# Reading the interface of a helical minibinder

A glutamate in one of the target's loops lies within reach of several binder residues, offering them a negative charge and hydrogen bonds through both side chain and backbone. The target is an Activator of Hsp90 ATPase homologue 1/2-like C-terminal domain-containing protein from Actinomycetes, possibly a single domain of it, and its partner is a 78-residue minibinder. All the complexes here are computer models, so every binding outcome is predicted rather than measured.

Target sequence: MLIPKERSWRADSWPASASAASRTRRPLGSGAAFSRSPIRTETRWCSSVSEFADDQGAPVTATISLGADIAHPVSAVWTAFADTDQRVQWGVPEGEEMVCDIDEFRPGGSIRARCGAPGALEFASTGQYCALMPERHIVTTETLTKADEILSTAIITWTLTATSTGTRVELVDQVVSFVGQGMIDGHRNGHDICLRQLGAFLSS

Starting binder: MKLTQKEKREKFKKEKEELLRQLEEEVKSSKAPPEIRKKQEELLEKLKYIVESNLLSFAWYYIDMMKNILKKFKKENS

Predicted complex (target, then binder):
């Protein structure tokens, strides 16, 4: 499963913010049933497909490390990350769409994007640029949601190193999946696809 | 030799179609109470959309999700 990396795209289709609903406080005593379970078996059915991830137990974590040698100058590789119009061309599988509602490309800047099938962008990604050093590294956070349900959260570090033949691009993705191992496998596969597309994009 | 992205989408779609067929069979044979069976049928309808989406970006997530749902149905129907 390919998970869209948070890249700047221009977009107007952002879902209404779910963060405004988080201020509702639950009574603290709800966990007091520690000594017994009040849960009836017939209530375990969920109203959405993503709720079935709760049946998989604890969140799954991983550290993904990938790299590629890109036969292009570090300045060109940096621009492919920094320019929203370029990033959306390589940062999502061919035939799929990413639209960025917010891309504040600066340290501390906000990132909001949606992705999926053209005309039906069901997944949303939110985060921020935690660090940006031109032509050297980009560190972001990314929280992926669908229908206001959080599927994963990650810290993603991109490192660019000039070499005698071009640029070494390295990725470290520290991810927590709330929906099982398939999301981790999707992160890994998605990064691999995008790294190959980045090289092809710059050679075109 | 690696599969193209188009070939990967077709492979994942076929795998999702087979999982959906198995899920439909489990719901058809389900002896769960009526309110649970109704929710099973509603979930099947949502899964049909996912099979049709054919997204490569989320293929592993959807396949893993459908496998877990199938496992749950089989336990409840045993």
């Amino acid at each position: 499963m390919l998970i869209p990396k948070e890249r700047s795209w221009r977009a107007d289709s952002w879902p209404a913010s779910a963060s405004a609903a988080s201020r509702t406080r639950r009574p603290l005593g709800s966990g007091a049933a520690f000594s017994r379970s009040p849960i009836r078996t017939e209530t375990r059915w969920c109203s959405s497909v993503s709720e079935f991830a709760d049946d998989q137990g604890a969140p799954v974590t991983a550290t993904i490390s990938l790299g590629a040698d890109i036969a292009h100058p570090v300045s060109a590789v940096w621009t492919a990350f920094a320019d929203t119009d370029q990033r959306v061309q390589w940062g999502v599988p061919e035939g799929e769409e990413m639209v960025c509602d917010i891309d504040e490309f600066r340290p501390g800047g906000s990132i909001r994007a949606r992705c999926g099938a053209p005309g039906a962008l069901e997944f949303a990604s939110t985060g921020q640029y935690c660090a940006l050093m031109p032509e050297r590294h980009i560190v972001t956070t990314e929280t992926l949601t669908k229908a206001d349900e959080i599927l994963s959260t990650a810290i993603i570090t991109w490192t660019l190193t000039a070499t005698s033949t071009g640029t070494r691009v390295e990725l470290v993705d520290q991810v927590v999946s709330f929906v099982g191992q398939g999301m981790i496998d999707g992160h890994r596969n998605g990064h691999d696809i995008c790294l190959r597309q980045l090289g092809a994009f710059l050679s075109s | 030799m690696k599969l193209t992205q188009k070939e990967k989408r077709e492979k994942f779609k076929k795998e999702k179609e087979e999982l959906l067929r198995q899920l439909e069979e489990e719901v058809k044979s389900s002896k769960a109470p009526p309110e649970i069976r109704k929710k099973q049928e509603e979930l099947l309808e949502k899964l049909k959309y996912i099979v049709e989406s054919n997204l490569l970006s989320f293929a592993w997530y959807y396949i893993d999700m459908m496998k877990n749902i199938l496992k749950k149905f089989k336990k409840e129907n045993s």

That glutamate is target E96. Each design below makes one change to the running best binder, initially the starting sequence, and is compared with it.

## The N-terminal segment and helix 3

What does K8Q do in binder helix 1?

Prediction: K8Q is expected to give a stronger binder, and it becomes the running best. Lysine sits near the similarly positive target R196, whereas neutral glutamine hydrogen-bonds to target N189. Trading repulsion for a polar partner probably helps, and the shifted binder also rests its Q5 against target P93 and I193.

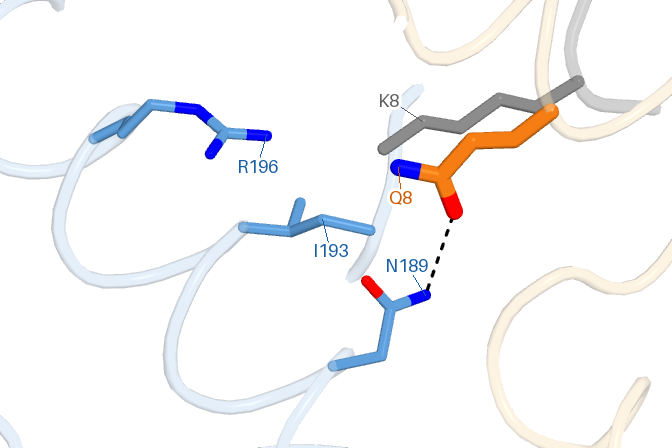
K8Q near target N189, I193 and R196, with the old side chain gray, the new one orange and target residues blue. Throughout, dashed lines are the polar contacts of just the one model drawn; a bond that most other predictions lack is treated as absent in the text.

How does L3Y fare in the binder's N-terminal loop?

Prediction: Binding is expected to stay about the same, so leucine remains. Either side chain only grazes target R196, which suggests that the larger ring has little to engage.

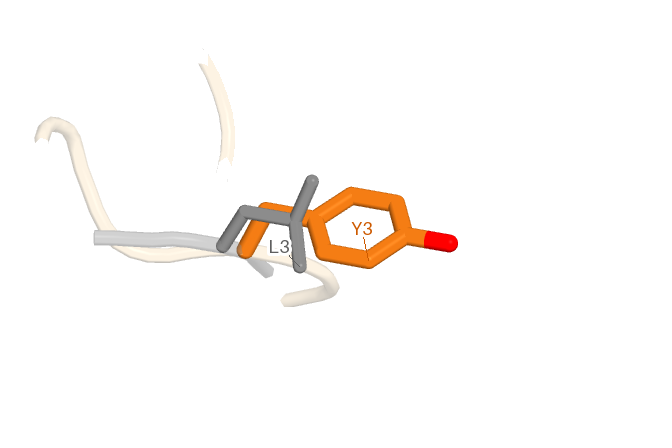
L3Y, with no target residue near enough to draw.

What follows from W60F in binder helix 3?

Prediction: This design is expected to be a stronger binder and takes over as the running best. Phenylalanine keeps tryptophan's contacts with target G182, D185 and G186 and adds N189. Glycines leave this helix face shallow, and the smaller ring may lie against it more comfortably. As the binder shifts, its A32 and I36 also meet target W45.

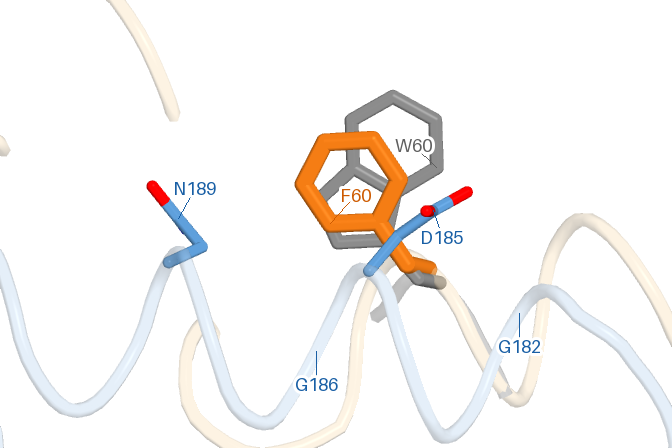
W60F beside target G182, D185, G186 and N189.

What happens with Q8H, back in helix 1?

Prediction: A weaker binder is expected, so glutamine stays. The hydrogen bond to target N189 disappears, and histidine finds no lasting partner. Its rigid ring probably cannot place a polar atom where the flexible amide does.

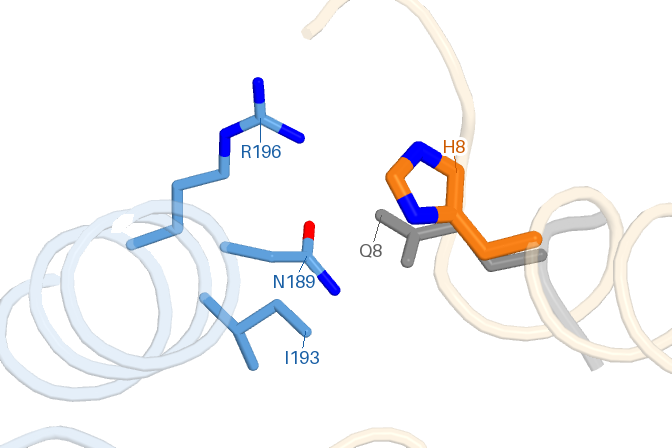
Q8H near target N189, I193 and R196.

How does E76Y fare at the end of binder helix 3?

Prediction: The design is expected to be a comparable binder and is not carried forward. Glutamate lies against target W45, while tyrosine meets target F52. The shifted binder gains a salt bridge from its K39 to target E51 but gives up other W45 contacts, plausibly an even trade.

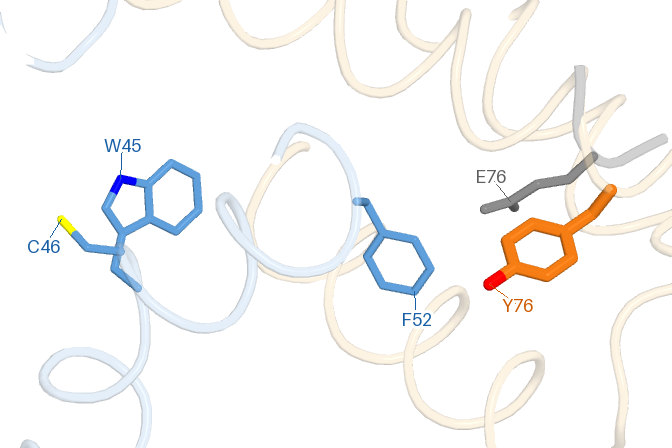
E76Y with target W45, C46 and F52.

What does Y61L do earlier in that helix?

Prediction: Little difference in binding is expected, and tyrosine is retained. Tyrosine touches target F123, V179 and M183; leucine keeps V179 and reaches target V49. New contacts from binder L43 and L47 to target F52 may offset the lost hydrophobic surface.

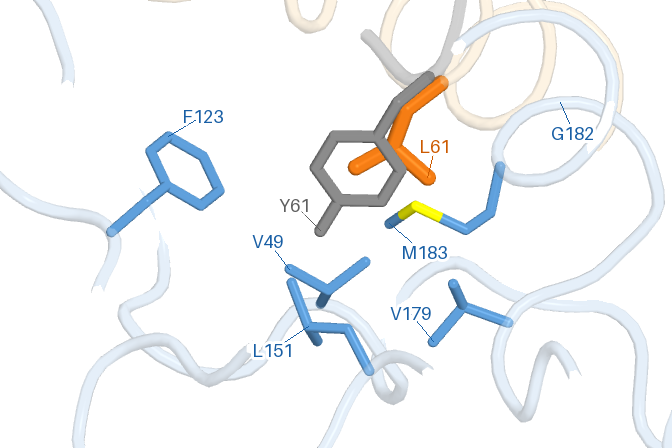
Y61L among target V49, F123, V179 and M183.

What comes of L3D in the N-terminal loop?

Prediction: L3D is expected to make a weaker binder and is set aside. In the running best, L3 now forms a backbone hydrogen bond with target R196, but aspartate holds no stable contact. Binder K2 also loses its salt bridge to target D192, so the new charge may unsettle the whole segment.

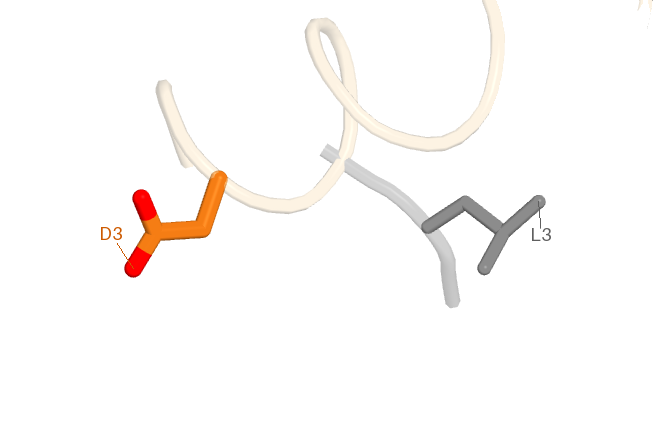
L3D, with the old binder overlaid on the new pose and no target residue close enough to show.

And M65Q, midway along helix 3?

Prediction: Expected binding is essentially unchanged, so methionine stays. Methionine touches target V49 and F52, while the similarly sized but polar glutamine keeps only F52. The V49 contact seems dispensable here.

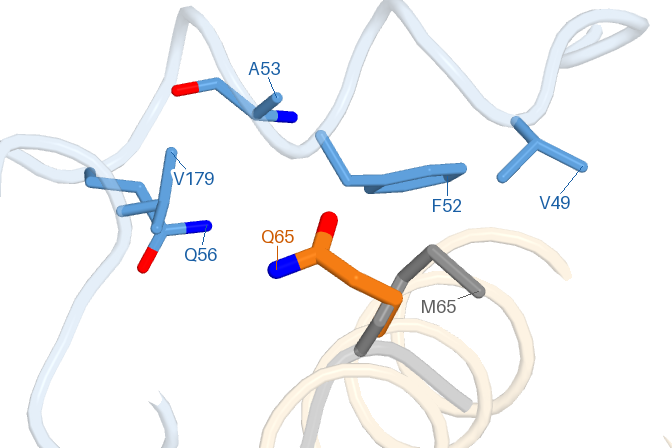
M65Q near target V49 and F52.

## The loop between helices 2 and 3, and the interface edges

What does L55D do in this binder loop?

Prediction: The result is expected to be a weaker binder, and leucine is kept. Leucine nestles against target E96, G116 and A117. Aspartate gives up that fit and brings a negative charge near E96, which probably repels it.

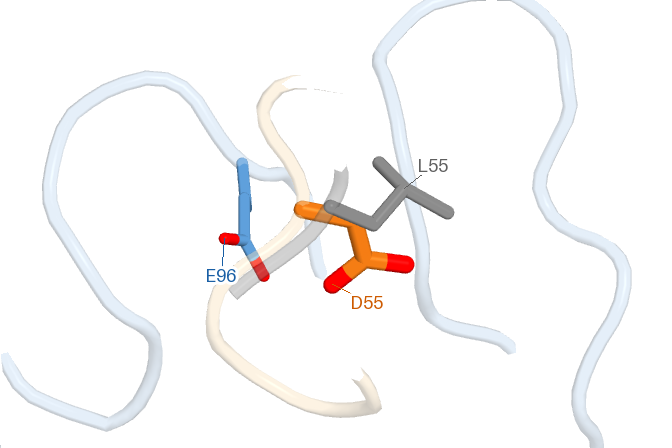
L55D beside target E96, with the old binder overlaid on the new pose.

How does S57A fare in the same loop?

Prediction: A much weaker binder is expected, and serine stays. Serine hydrogen-bonds to target E96 through its backbone and its side chain, and alanine lacks the hydroxyl. That loss is the likely cause, although the alanine design cannot be placed reliably on the target, leaving its contacts unknown.

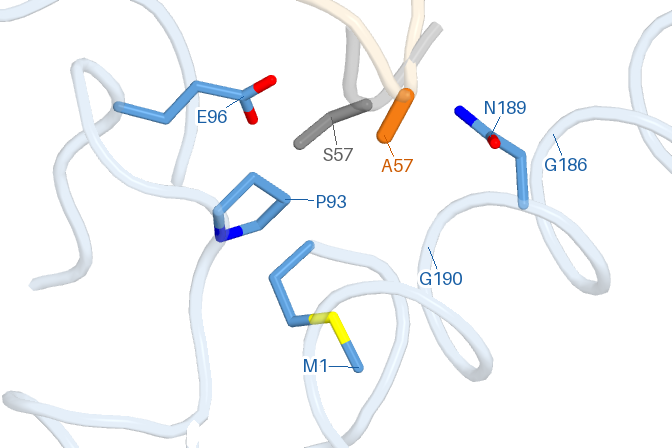
S57A with target P93, E96, G186 and N189.

What follows from K2E near the binder's N terminus?

Prediction: The design is expected to bind about equally well, and the running best stands. Lysine forms a salt bridge with target D192, whereas glutamate leans against target R196. With both charges nearby, this edge may accommodate either sign.

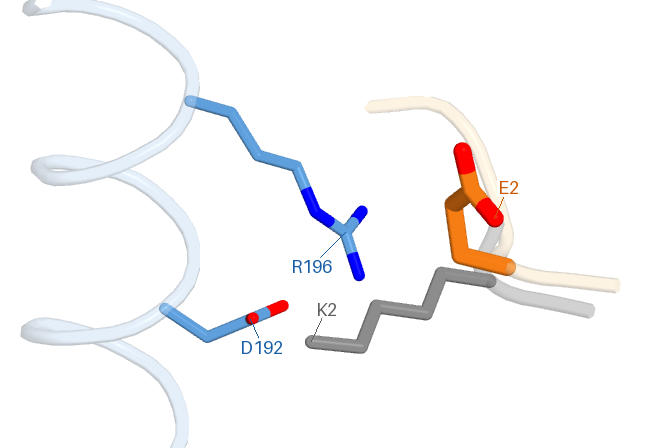
K2E with target D192 and R196.

What happens with L43S in binder helix 2?

Prediction: No clear difference in binding is expected, so leucine remains. Leucine lies along target S47, S48 and V49. Serine still touches S48 and hydrogen-bonds to the backbone of S47 and V49, so polar bonds may compensate for lost bulk.

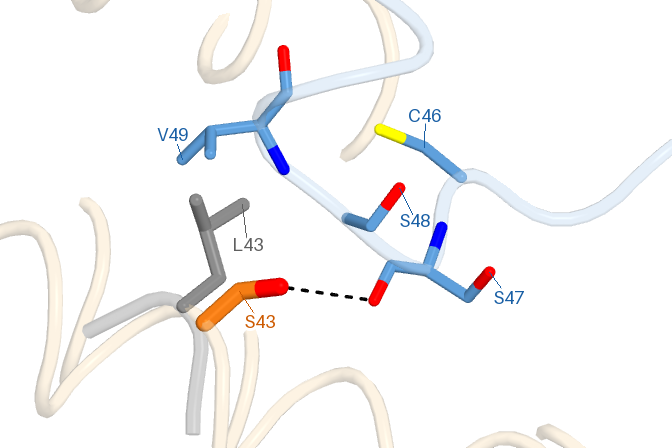
L43S beside target C46, S47, S48 and V49.

What does L55P do, back in the loop?

Prediction: This is expected to be a weaker binder and is dropped. Proline keeps leucine's contacts with target E96 and G116 but misses A117, and the binder shifts. Its shorter reach or constrained backbone may be responsible.

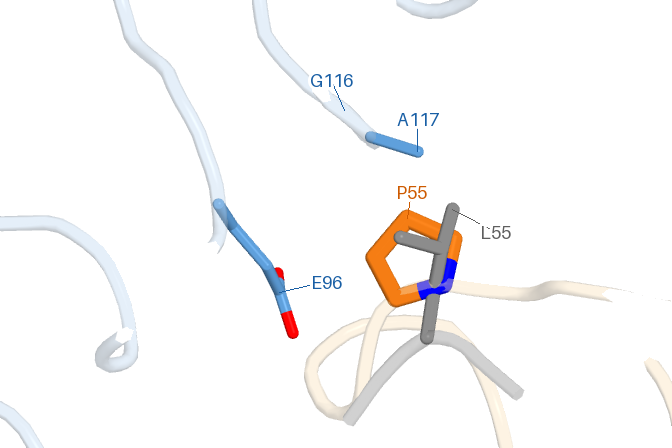
L55P with target E96, G116 and A117.

How does N68I fare in helix 3?

Prediction: A binder of similar strength is expected, and asparagine is retained. Both residues touch target F52, so making this contact more hydrophobic apparently adds little.

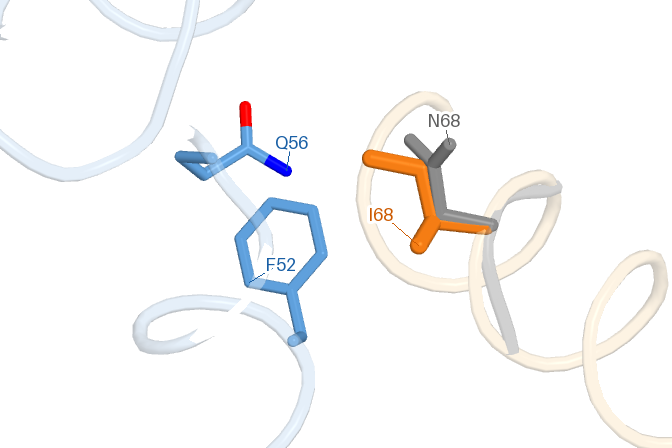
N68I near target F52 and Q56, with the old binder overlaid on the new pose.

## Around target P93, E96 and F123

What comes of L56Y in the binder loop?

Prediction: L56Y is expected to give a far weaker binder, so leucine stays. Both residues touch target P93 and I193 and form a backbone hydrogen bond with target E96, so these contacts do not explain the result. The bulkier ring may displace the binder, whose Q8 loses its bond to target N189.

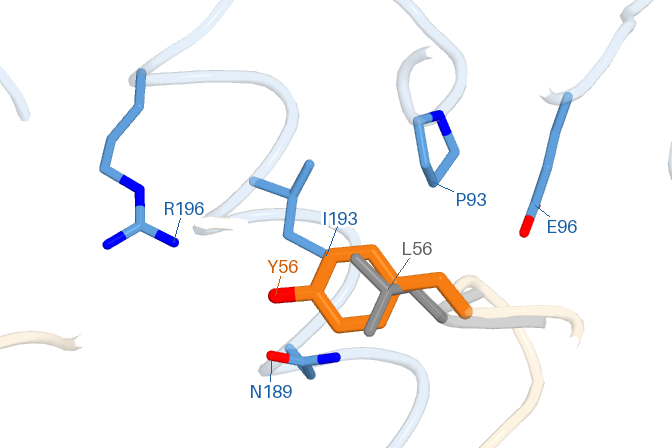
L56Y among target P93, E96, N189 and I193.

And L56R at the same position?

Prediction: The design is expected to be a weaker binder and is not kept. Arginine preserves leucine's contacts and adds a hydrogen bond to the backbone of target E94. However, binder Q5 loses its hold on target P93, E94 and I193, suggesting that the longer side chain crowds out its neighbor.

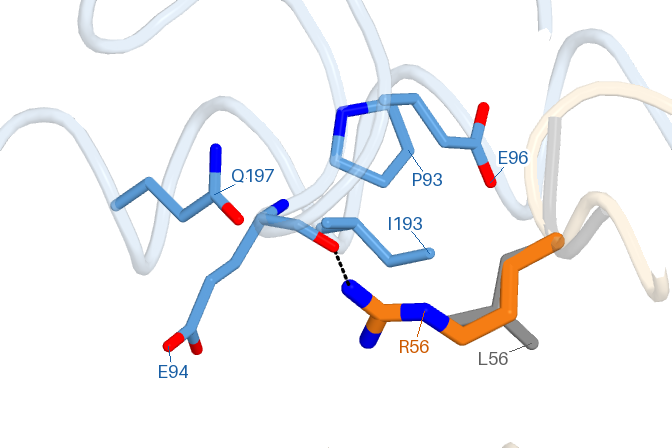
L56R with target P93, E94, E96 and I193.

What does L55R do one residue earlier?

Prediction: A much weaker binder is expected, and leucine remains. Arginine retains the contacts with target E96, G116 and A117 and adds a salt bridge to target E122, so local contacts alone do not explain the drop. Accommodating it may cost more elsewhere, as the shifted binder loses contacts with target P93, W45 and C46.

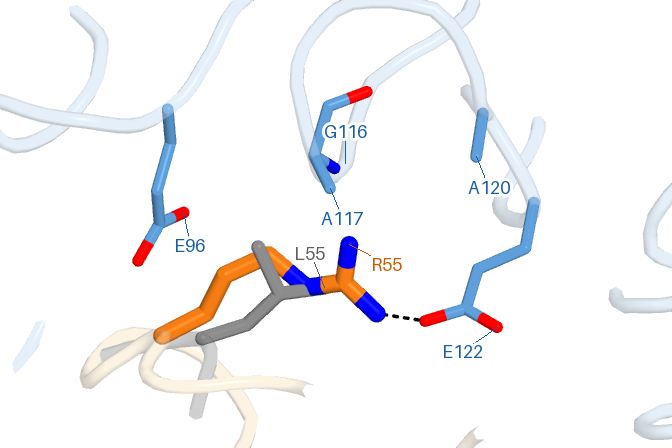
L55R near target E96, G116, A117 and E122.

How does Y61I fare in helix 3?

Prediction: Y61I is expected to make a weaker binder, so tyrosine stays. Of tyrosine's target partners F123, V179 and M183, isoleucine keeps only M183. Leucine also loses F123, without a penalty, so the likelier problem is that isoleucine, branched close to the backbone, neither holds V179 nor reaches target V49.

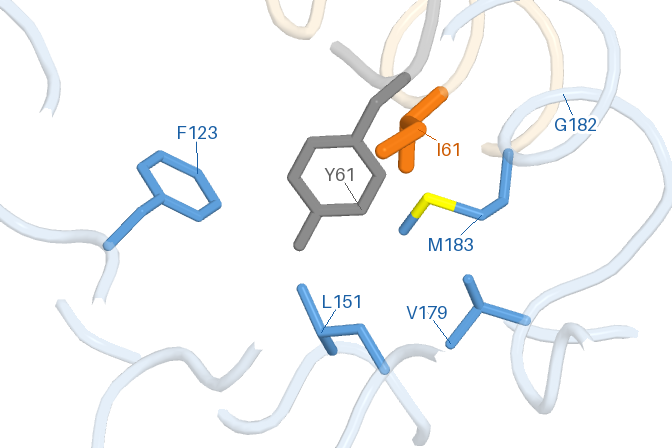
Y61I among target F123, L151, V179 and M183.

## The whole interface

The best design of the series carries K8Q and W60F. It is expected to be a much stronger binder than the start, and its interface is modelled with confidence.

Final binder: MKLTQKEQREKFKKEKEELLRQLEEEVKSSKAPPEIRKKQEELLEKLKYIVESNLLSFAFYYIDMMKNILKKFKKENS

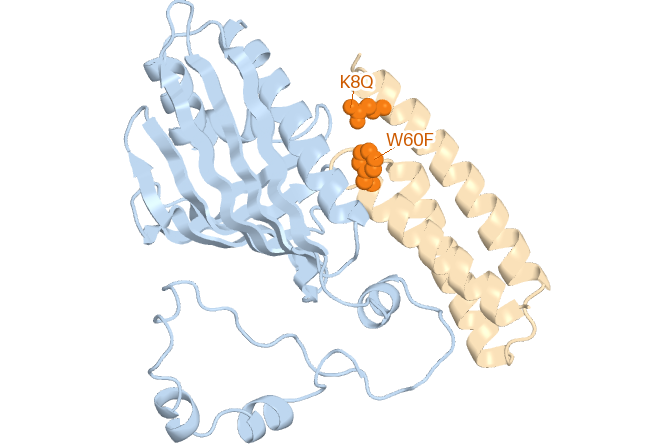
The final complex, with the target pale blue, the binder pale orange and the side chains changed by K8Q and W60F as orange spheres.

The predictions favor a binder loop fitted closely around target E96, with leucine at positions 55 and 56 and a hydrogen-bonding serine at 57. Along the target helix bearing N189, they favor a neutral, flexible amide at binder position 8 and a compact aromatic ring at 60. Binder position 61 suits a side chain that reaches target V179, either tyrosine or leucine. Binder positions 2, 43, 65, 68 and 76 each tolerate the one alternative tried.

In the binder, the predictions argue against charge or proline at 55, larger side chains at 56 and loss of the hydroxyl at 57. They also disfavor lysine or histidine at 8, isoleucine at 61 and aspartate at 3. An added salt bridge or hydrogen bond is not enough on its own: it has to be weighed against what the rest of the interface gives up.